The starting design is an antibody Fv modelled against a thioesterase domain-containing protein from Penicillium. Its VH loops rest on a largely hydrophobic patch, while VH and VL together hold an adjoining target loop. All structures and outcomes here are computed, and none comes from measurement.

Target: MMNSLLQGYRPTFKPHPLGREAESLLLLSPAQQMCYYNGKLFGGYIALLMDRIIADCCKPAVTAYLNTSYLQSVPPTAPILLRAWPDRVEGRKIFLKGSLQIPGKASQDWIEAVKTEALFIGPKDPE

Starting design: VH: QVQLVQSGAEVKKPGASVKLSCKASGYTDIIHFINWVRQAPGQGLEWIGRILPEVGYTSYAQKFQGRATLTADESTSTAYMELSSLRSEDTAVYFCARGKPRRLENSGDYWGQGTLVTVSS VL: DIQMTQSPSSLSASVGDRVTITCRASQSIDDDLNWYQQKPGKAPKLLIYAASNLESGVPSRFSGSGSGTDFTLTISSLQPEDFATYYCQQDEDYELTFGQGTKVEIK

This is the structural model for those sequences.
């Protein structure tokens, strides 16, 4: 994983009944502000960020799938609040949810721009 | 509880700059903006801009773009507002505030005590 | 840029009166409107957020209504501590803007 793609990524954690929640506030450097269309952060990069915050809830598990819904465009210069939490655990299957939030027009609210539902698979014999 | 404590009154000459501080104490949530608002004597409230201290993201009212600079020091939980090229009409009480986001039910509305800046020739 | 116009700019009232203050936005702001109370020498205090929601600890005699461009703050029975200046504030646009204020004075 390229360190420059995750510059400024600093996850914090809260306890959760099924493990832990993860959260990271991120302001992208110019090198991270990847746009396929002008003014809209690249969807593939968003998926990378979602995979990372979700993985931090359940590592050392590996990604089985990410079902990502792009609800609103993400301006590349906006601060990004990444959040992830476990939804359900079935043996080695860890079902998780993720959210990417940006400030609304109003300075005091956060709006969900991206939503992810994921499945991660835990190790067979955890150490 | 959250408390915002601002720096003391300032007297400045036209053309100078002023840098005000706003120190937060108590529980601090990283998703709260610090807003700067001023009030000239006998006048209404005027928004200057906001900063998200953890990452330094700023936005400014158009009137203050280029004259106001918002910064923060996360290690001291202190936000700063610098206003350059001062004029007599910049005489005001300057407030910092953590506004209430509507989607965060446990957040409150908190204001500093205000700092008087007097600009006199 | 959204401009907020309050009416009236001042009013005189007696304890027990019903007081109504209006705020008009230059364009639709849905319900993204807050009301603040400010007493002399003090910082503003949030009363109402999102047009009609009462902030915790604010007496129930305060109420807000409206959406779009026209908003109203009502004090059902004015109390001695309610003599203050009231501001509306929009937070729909990229800039936060305040109305010019309404001073409520003792008659």
């Amino acid at each position: 994983m390229m360190n420059s793609l995750l510059q400024g990524y600093r996850p914090t954690f809260k306890p959760h009944p099924l493990g832990r929640e993860a959260e990271s506030l991120l302001l992208l450097s110019p090198a991270q502000q990847m746009c396929y269309y002008n003014g809209k952060l690249f969807g593939g990069y968003i998926a990378l960020l979602m995979d990372r915050i979700i993985a931090d809830c359940c590592k050392p598990a590996v990604t089985a799938y990410l079902n990502t819904s792009y609800l609103q465009s993400v301006p590349p210069t906006a601060p990004i609040l990444l959040r992830a939490w476990p939804d359900r655990v079935e043996g080695r299957k860890i079902f998780l949810k993720g959210s990417l939030q940006i400030p609304g027009k109003a300075s005091q609210d956060w709006i969900e721009a991206v939503k992810t539902e994921a499945l991660f698979i835990g190790p067979k014999d955890p150490e | 509880q959250v408390q915002l404590v601002q720096s003391g009154a300032e007297v400045k000459k036209p053309g100078a700059s002023v840098k005000l501080s706003c120190k937060a104490s108590g529980y601090t949530d990283i998703i709260h903006f610090i807003n700067w608002v001023r009030q000239a004597p006998g006048q209404g409230l005027e928004w200057i801009g906001r900063i998200l201290p953890e990452v330094g993201y700023t936005s400014y009212a158009q009137k203050f773009q280029g004259r106001a600079t918002l910064t923060a020091d996360e290690s001291t939980s202190t936000a700063y507002m610098e206003l350059s090229s001062l004029r007599s009409e910049d005489t005001a009480v300057y407030f910092c505030a953590r506004g209430k986001p509507r989607r965060l039910e446990n957040s409150g509305d908190y204001w500093g005590q205000g700092t008087l800046v007097t600009v006199s020739s | 840029d959204i401009q907020m116009t309050q009416s009236p700019s001042s009013l005189s009232a007696s304890v027990g009166d019903r007081v109504t203050i209006t705020c008009r936005a230059s364009q639709s702001i849905d319900d993204d409107l807050n009301w603040y109370q400010q007493k002399p020498g003090k910082a503003p205090k949030l009363l109402i957020y999102a047009a009609s929601n009462l902030e915790s600890g604010v007496p129930s005699r305060f109420s807000g209504s409206g959406s779009g461009t026209d908003f109203t703050l009502t004090i059902s029975s004015l109390q001695p501590e309610d003599f203050a200046t009231y501001y509306c504030q929009q937070d729909e646009d990229y800039e936060l803007t305040f109305g010019q204020g309404t001073k409520v004075e003792i008659k």

Numbering runs sequentially along each chain. Binder residues are marked VH or VL, and unmarked residues belong to the target. VH I31, VH L52, VH V55 and VH Y57 cover the patch formed by L25, L27, P79, L81 and W110. VH R50, CDR-H3 and CDR-L3 meet the loop from K105 to D109. Each mutant is compared with its parent, the best design so far.

VH Y57 lies against L27 and P79, VH K100 grazes Q108, and VH R103 touches D109 and hydrogen-bonds to the W110 backbone. Is predicted binding gained or reduced with VH Y57R+K100L+R103L? Greatly reduced. No reliable pose emerges, though a charged arginine may suit the hydrophobic patch poorly.

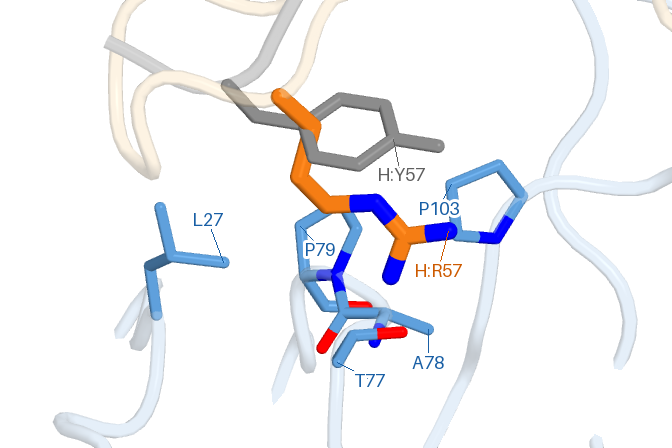
VH Y57R near L27, P79 and P103, with the old side chain gray, the new one orange and target residues blue. These views use one predicted model apiece and draw its polar contacts as dashes; the text counts only contacts that most of the models share.

VH R50 hydrogen-bonds to the S107 backbone, VH V55 touches L25 and L27, and VL Y94 leans on K105. Does VH R50N+V55Y with VL Y94W weaken or strengthen modelled binding? It weakens it sharply. The placement is uncertain, but asparagine may fall short of the loop, and the larger rings may crowd the interface.

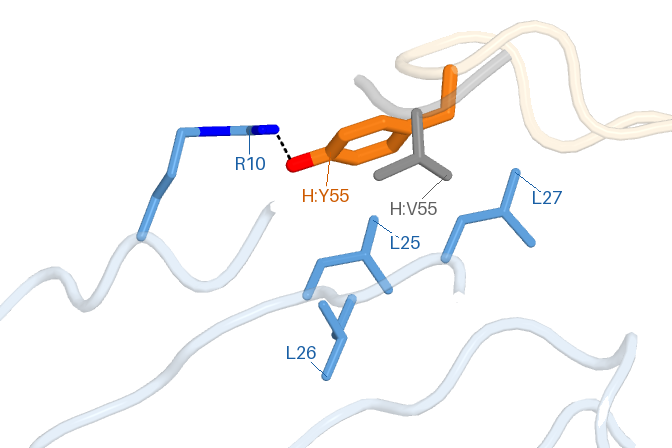
VH V55Y beside R10, L25 and L27.

VH P101 rests on Q108, and VL L96 brushes S107 and Q108. Is VH P101Y with VL L96A an upgrade over the parent? No, it is predicted to be a sideways move, and the parent stays. The tyrosine meets D109 and W110, while the alanine skims A106 and S107. The Fv shifts: among other exchanges, VH F33 trades S107 for W110 and VH Y57 leaves L27. Gains and losses may cancel.

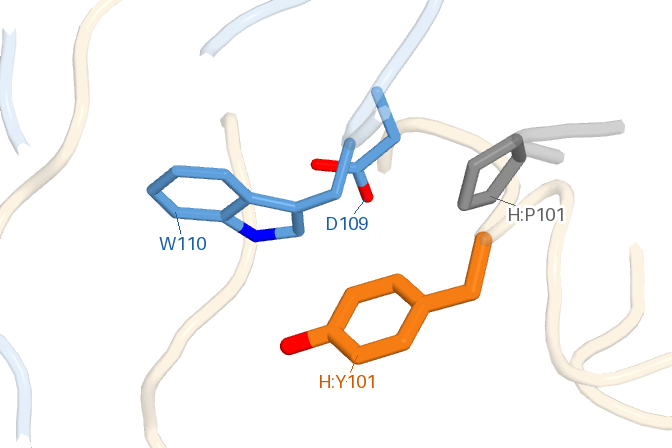
VH P101Y with D109 and W110.

VH I31 contacts L81 and W110, VH Y57 covers L27 and P79, and VH R103 meets D109 and W110. What is the predicted consequence of VH I31F+Y57L+R103H for binding? Decline, and a large one. Without a dependable pose, the cause remains open.

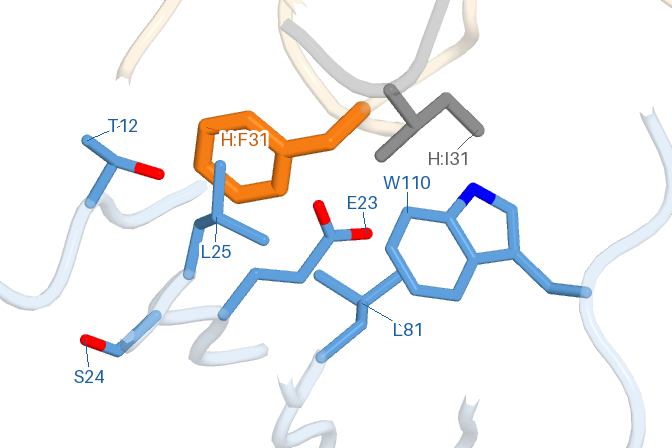
VH I31F among E23, L25, L81 and W110.

VH Y57R+P101Y replaces the ring on L27 and P79 and the proline on Q108. Is this mutant expected to bind worse? Yes, far worse, and its pose is unresolved. VH P101Y was tolerated alongside VL L96A, so suspicion falls on the arginine, although it is not tested alone.

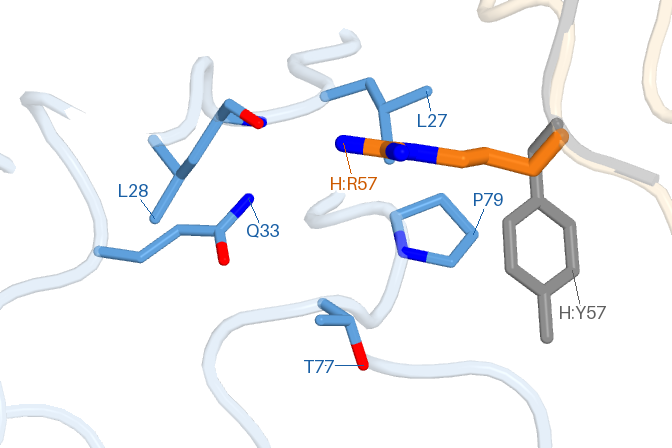
VH Y57R near L27, T77 and P79.

VH I31 sits on L81 and W110, VH F33 on P103 and S107, and VL D91 shares a backbone hydrogen bond with A106. Would passing over VH I31L+F33W with VL D91N mean missing a better binder? No, predicted binding falls steeply. The model settles on no clear placement. These changes are fairly conservative, which suggests that exact shape or charge matters at one or more of the sites.

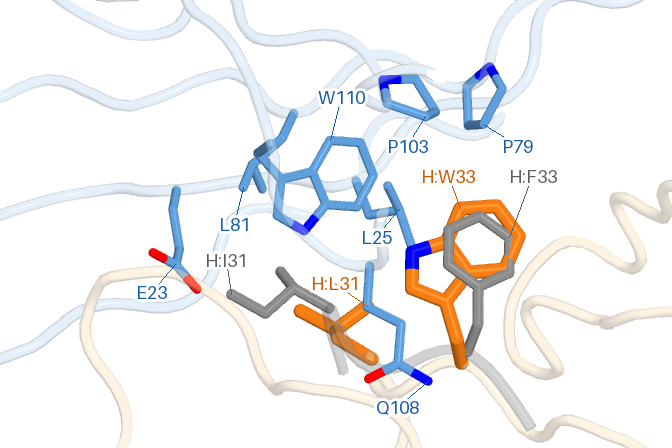
VH I31L+F33W amid L25, L81, P103 and W110.

VH F33 touches P103 and S107, VH N35 lightly meets S107 and Q108, and VH Y57 rests on L27 and P79. Is computed binding gained or reduced with VH F33A+N35D+Y57F? Reduced, by a wide margin. There is no trustworthy pose, but trimming phenylalanine to alanine could leave a gap over P103.

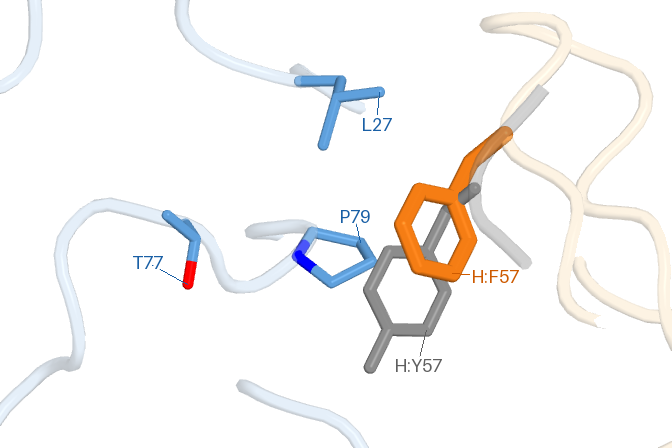
VH Y57F beside L27, T77 and P79.

VH P101 contacts Q108, and VL E92 forms a salt bridge with K105. Does VH P101Y with VL E92Y weaken or strengthen predicted binding? It weakens it. The new contacts cannot be assigned with confidence. Losing the charge that pairs with K105 is a plausible cost, since tyrosine cannot make that bridge.

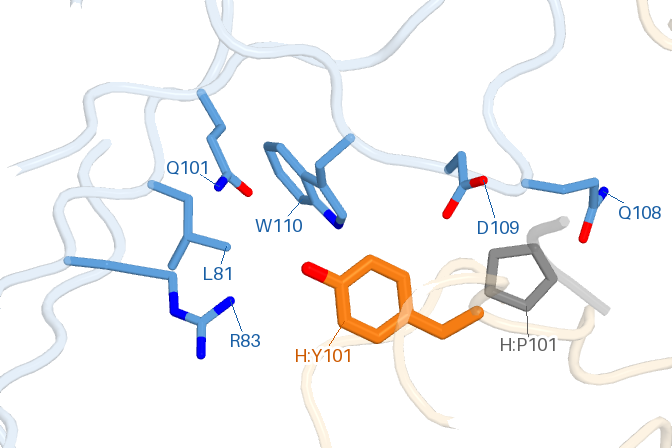
VH P101Y near Q101, Q108, D109 and W110.

VH F33 lies on P103 and S107, VH Y57 on L27 and P79, and VH G99 just reaches Q108. Is VH F33N+Y57V+G99S an upgrade over the parent? No, the prediction is a major downgrade, with no settled pose. Aromatic rings often stack well on proline, so removing both may cost important packing.

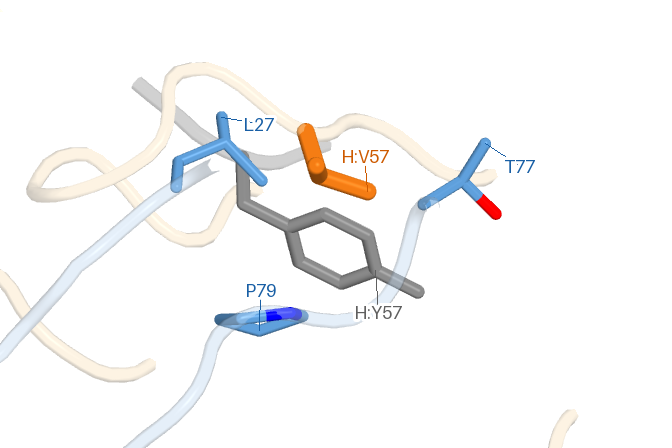
VH Y57V with L27, T77 and P79.

VH R50 bonds to the S107 backbone, VH L52 nestles among L25, P79 and W110, and VH R103 contacts D109 and W110. What verdict describes the modelled effect of VH R50Y+L52F+R103N on binding? Decline, a severe one. The geometry is uncertain, but lost arginine hydrogen bonds or crowding by phenylalanine could contribute.

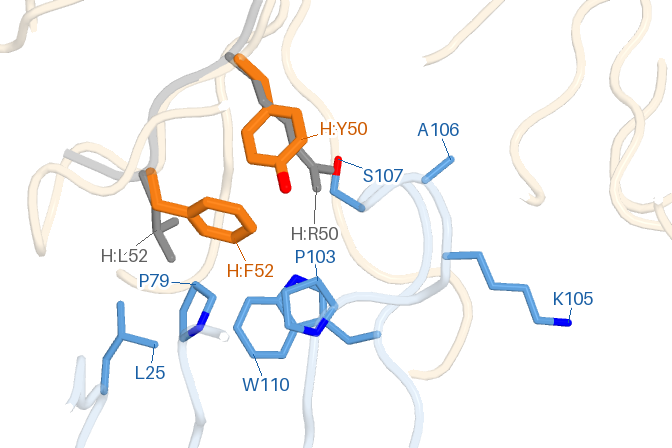
VH R50Y+L52F near L25, P79, S107 and W110.

VH R50 and VL D91 hold the target backbone at S107 and A106, respectively. Is VH R50E with VL D91Y expected to bind worse? Yes, much worse. No convincing pose is found. Glutamate cannot donate hydrogen bonds as arginine does, and a bulky tyrosine may obstruct the loop.

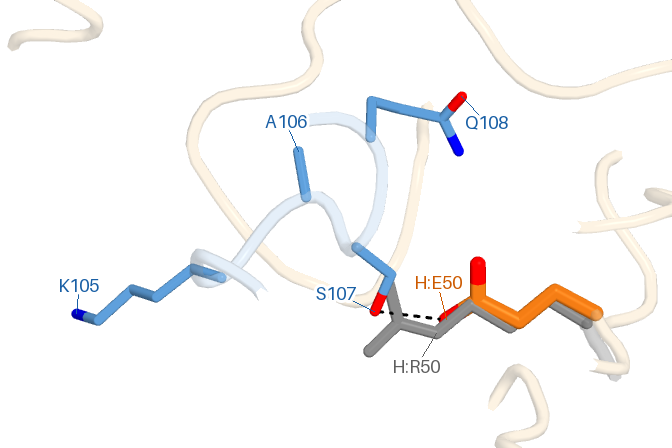
VH R50E beside K105, A106, S107 and Q108.

VH K100 makes glancing contact with Q108, as VL L96 does with S107 and Q108. Would passing over VH K100L with VL L96A mean missing a better binder? Yes, it is predicted to bind better and becomes the parent. The Fv shifts, and VH L100 touches S107 and forms backbone-to-backbone hydrogen bonds with S107 and D109. VL A96 skims A106 and S107, VH H32 bonds to D109, and VH F33 moves from S107 to W110. Packing of VH R50 against S107 and VH Y57 against L27 is lost.

Several of these exchanges also appeared in the earlier VL L96A mutant, so the smaller side chain may let the loop settle differently. The added hydrogen bonds may make that fit pay off, though neither change is isolated.

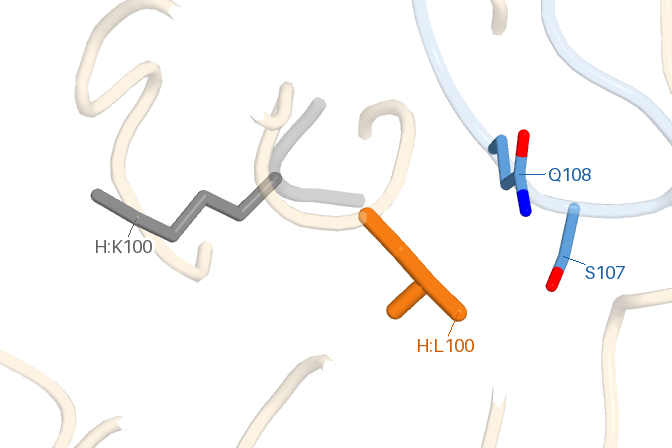
VH K100L with S107 and Q108.

In this parent, VH P101 and VH R103 have no consistent target contact, while VL D32 hydrogen-bonds to Q108. Is predicted binding gained or reduced by VH P101Y+R103L with VL D32Y? Gained, by a wide margin, and this mutant becomes the parent. VH Y101 lies against Q101, D109 and W110 and hydrogen-bonds to Q101. VH L103 covers Q101, I111 and E112, and VL Y32 rests on Q108. VH N35 loses its packing with S107, and VL D91 gives up a hydrogen bond to Q108.

The gain probably reflects idle positions now burying target surface, though the three changes share the credit. VH P101Y featured in earlier mutants that brought no gain, so its value may depend on its neighbours.

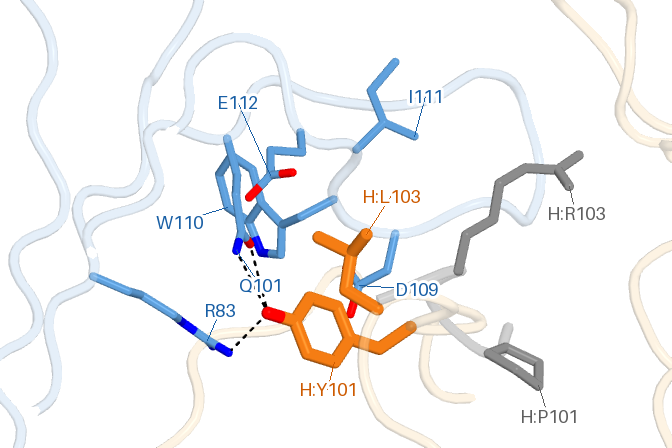
VH P101Y+R103L among Q101, D109, W110, I111 and E112.

VH L52 sits among L25, P79 and W110, and VL E95 grazes A106. Does VH L52Y with VL E95W weaken or strengthen computed binding? It weakens it greatly, leaving the pose in doubt. Both mutants with a ring at VH 52 fare badly, which hints at limited room, although each carries other changes.

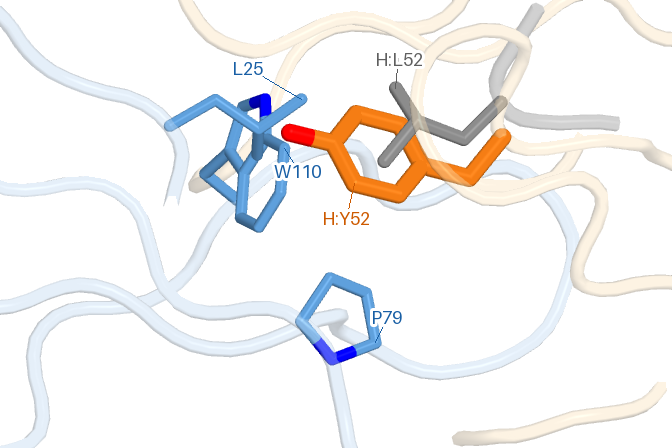
VH L52Y beside L25, P79 and W110.

VH T28 has no lasting contact with the target, and VH Y57 now rests on P79 and P103. Is VH T28N+Y57R an upgrade over the parent? No, it is a large predicted downgrade. No reliable pose results, but the loss of a ring against two prolines seems the likelier cause.

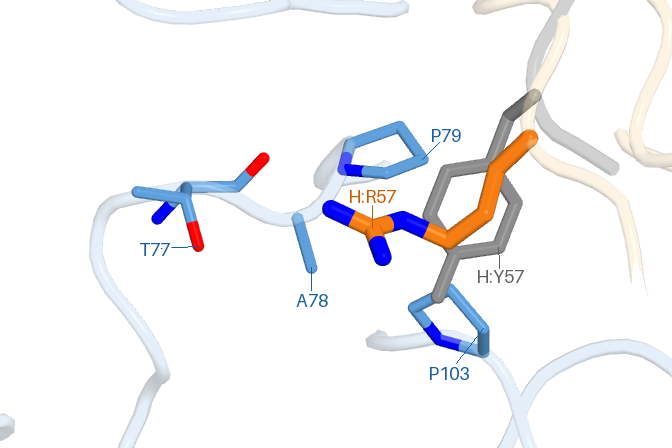
VH Y57R near T77, P79 and P103.

The best design overall carries VH K100L+P101Y+R103L and VL D32Y+L96A. It is predicted to bind far better than the start, with a confidently modelled interface.

Final design: VH: QVQLVQSGAEVKKPGASVKLSCKASGYTDIIHFINWVRQAPGQGLEWIGRILPEVGYTSYAQKFQGRATLTADESTSTAYMELSSLRSEDTAVYFCARGLYRLLENSGDYWGQGTLVTVSS VL: DIQMTQSPSSLSASVGDRVTITCRASQSIDDYLNWYQQKPGKAPKLLIYAASNLESGVPSRFSGSGSGTDFTLTISSLQPEDFATYYCQQDEDYEATFGQGTKVEIK

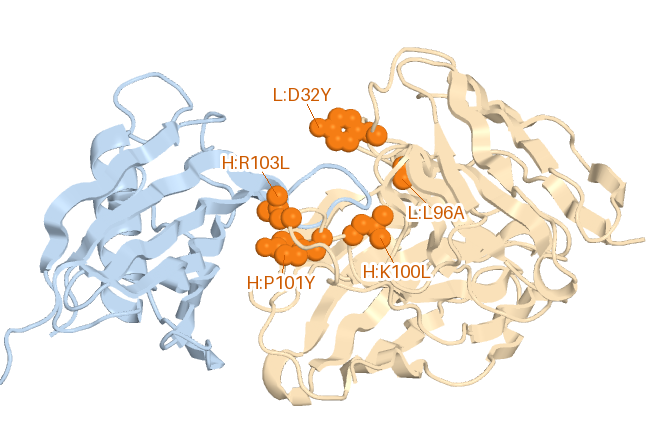
The whole final complex, with the target pale blue, the binder pale orange and side chains that differ from the start as orange spheres.

On the hydrophobic patch, the predictions favor aliphatic side chains at VH I31, VH L52 and VH V55, with rings at VH F33 and VH Y57 against P79, P103 and W110. Along the target loop, they favor polar partners: VH R50 donating hydrogen bonds to the backbone, VH H32 meeting D109, VL D91 meeting S107 and Q108, and acidic VL E92 pairing with K105.

The predicted gains come in combinations. A small VL A96 with VH L100 accompanies backbone pairing to the loop, and VH Y101, VH L103 and VL Y32 then add aromatic and aliphatic packing at Q101 and from Q108 to E112. The predictions argue against replacing VH F33, VH R50 or VH Y57, enlarging VH L52, or removing the charge at VL E92, bearing in mind that each warning rests on mutants with several changes.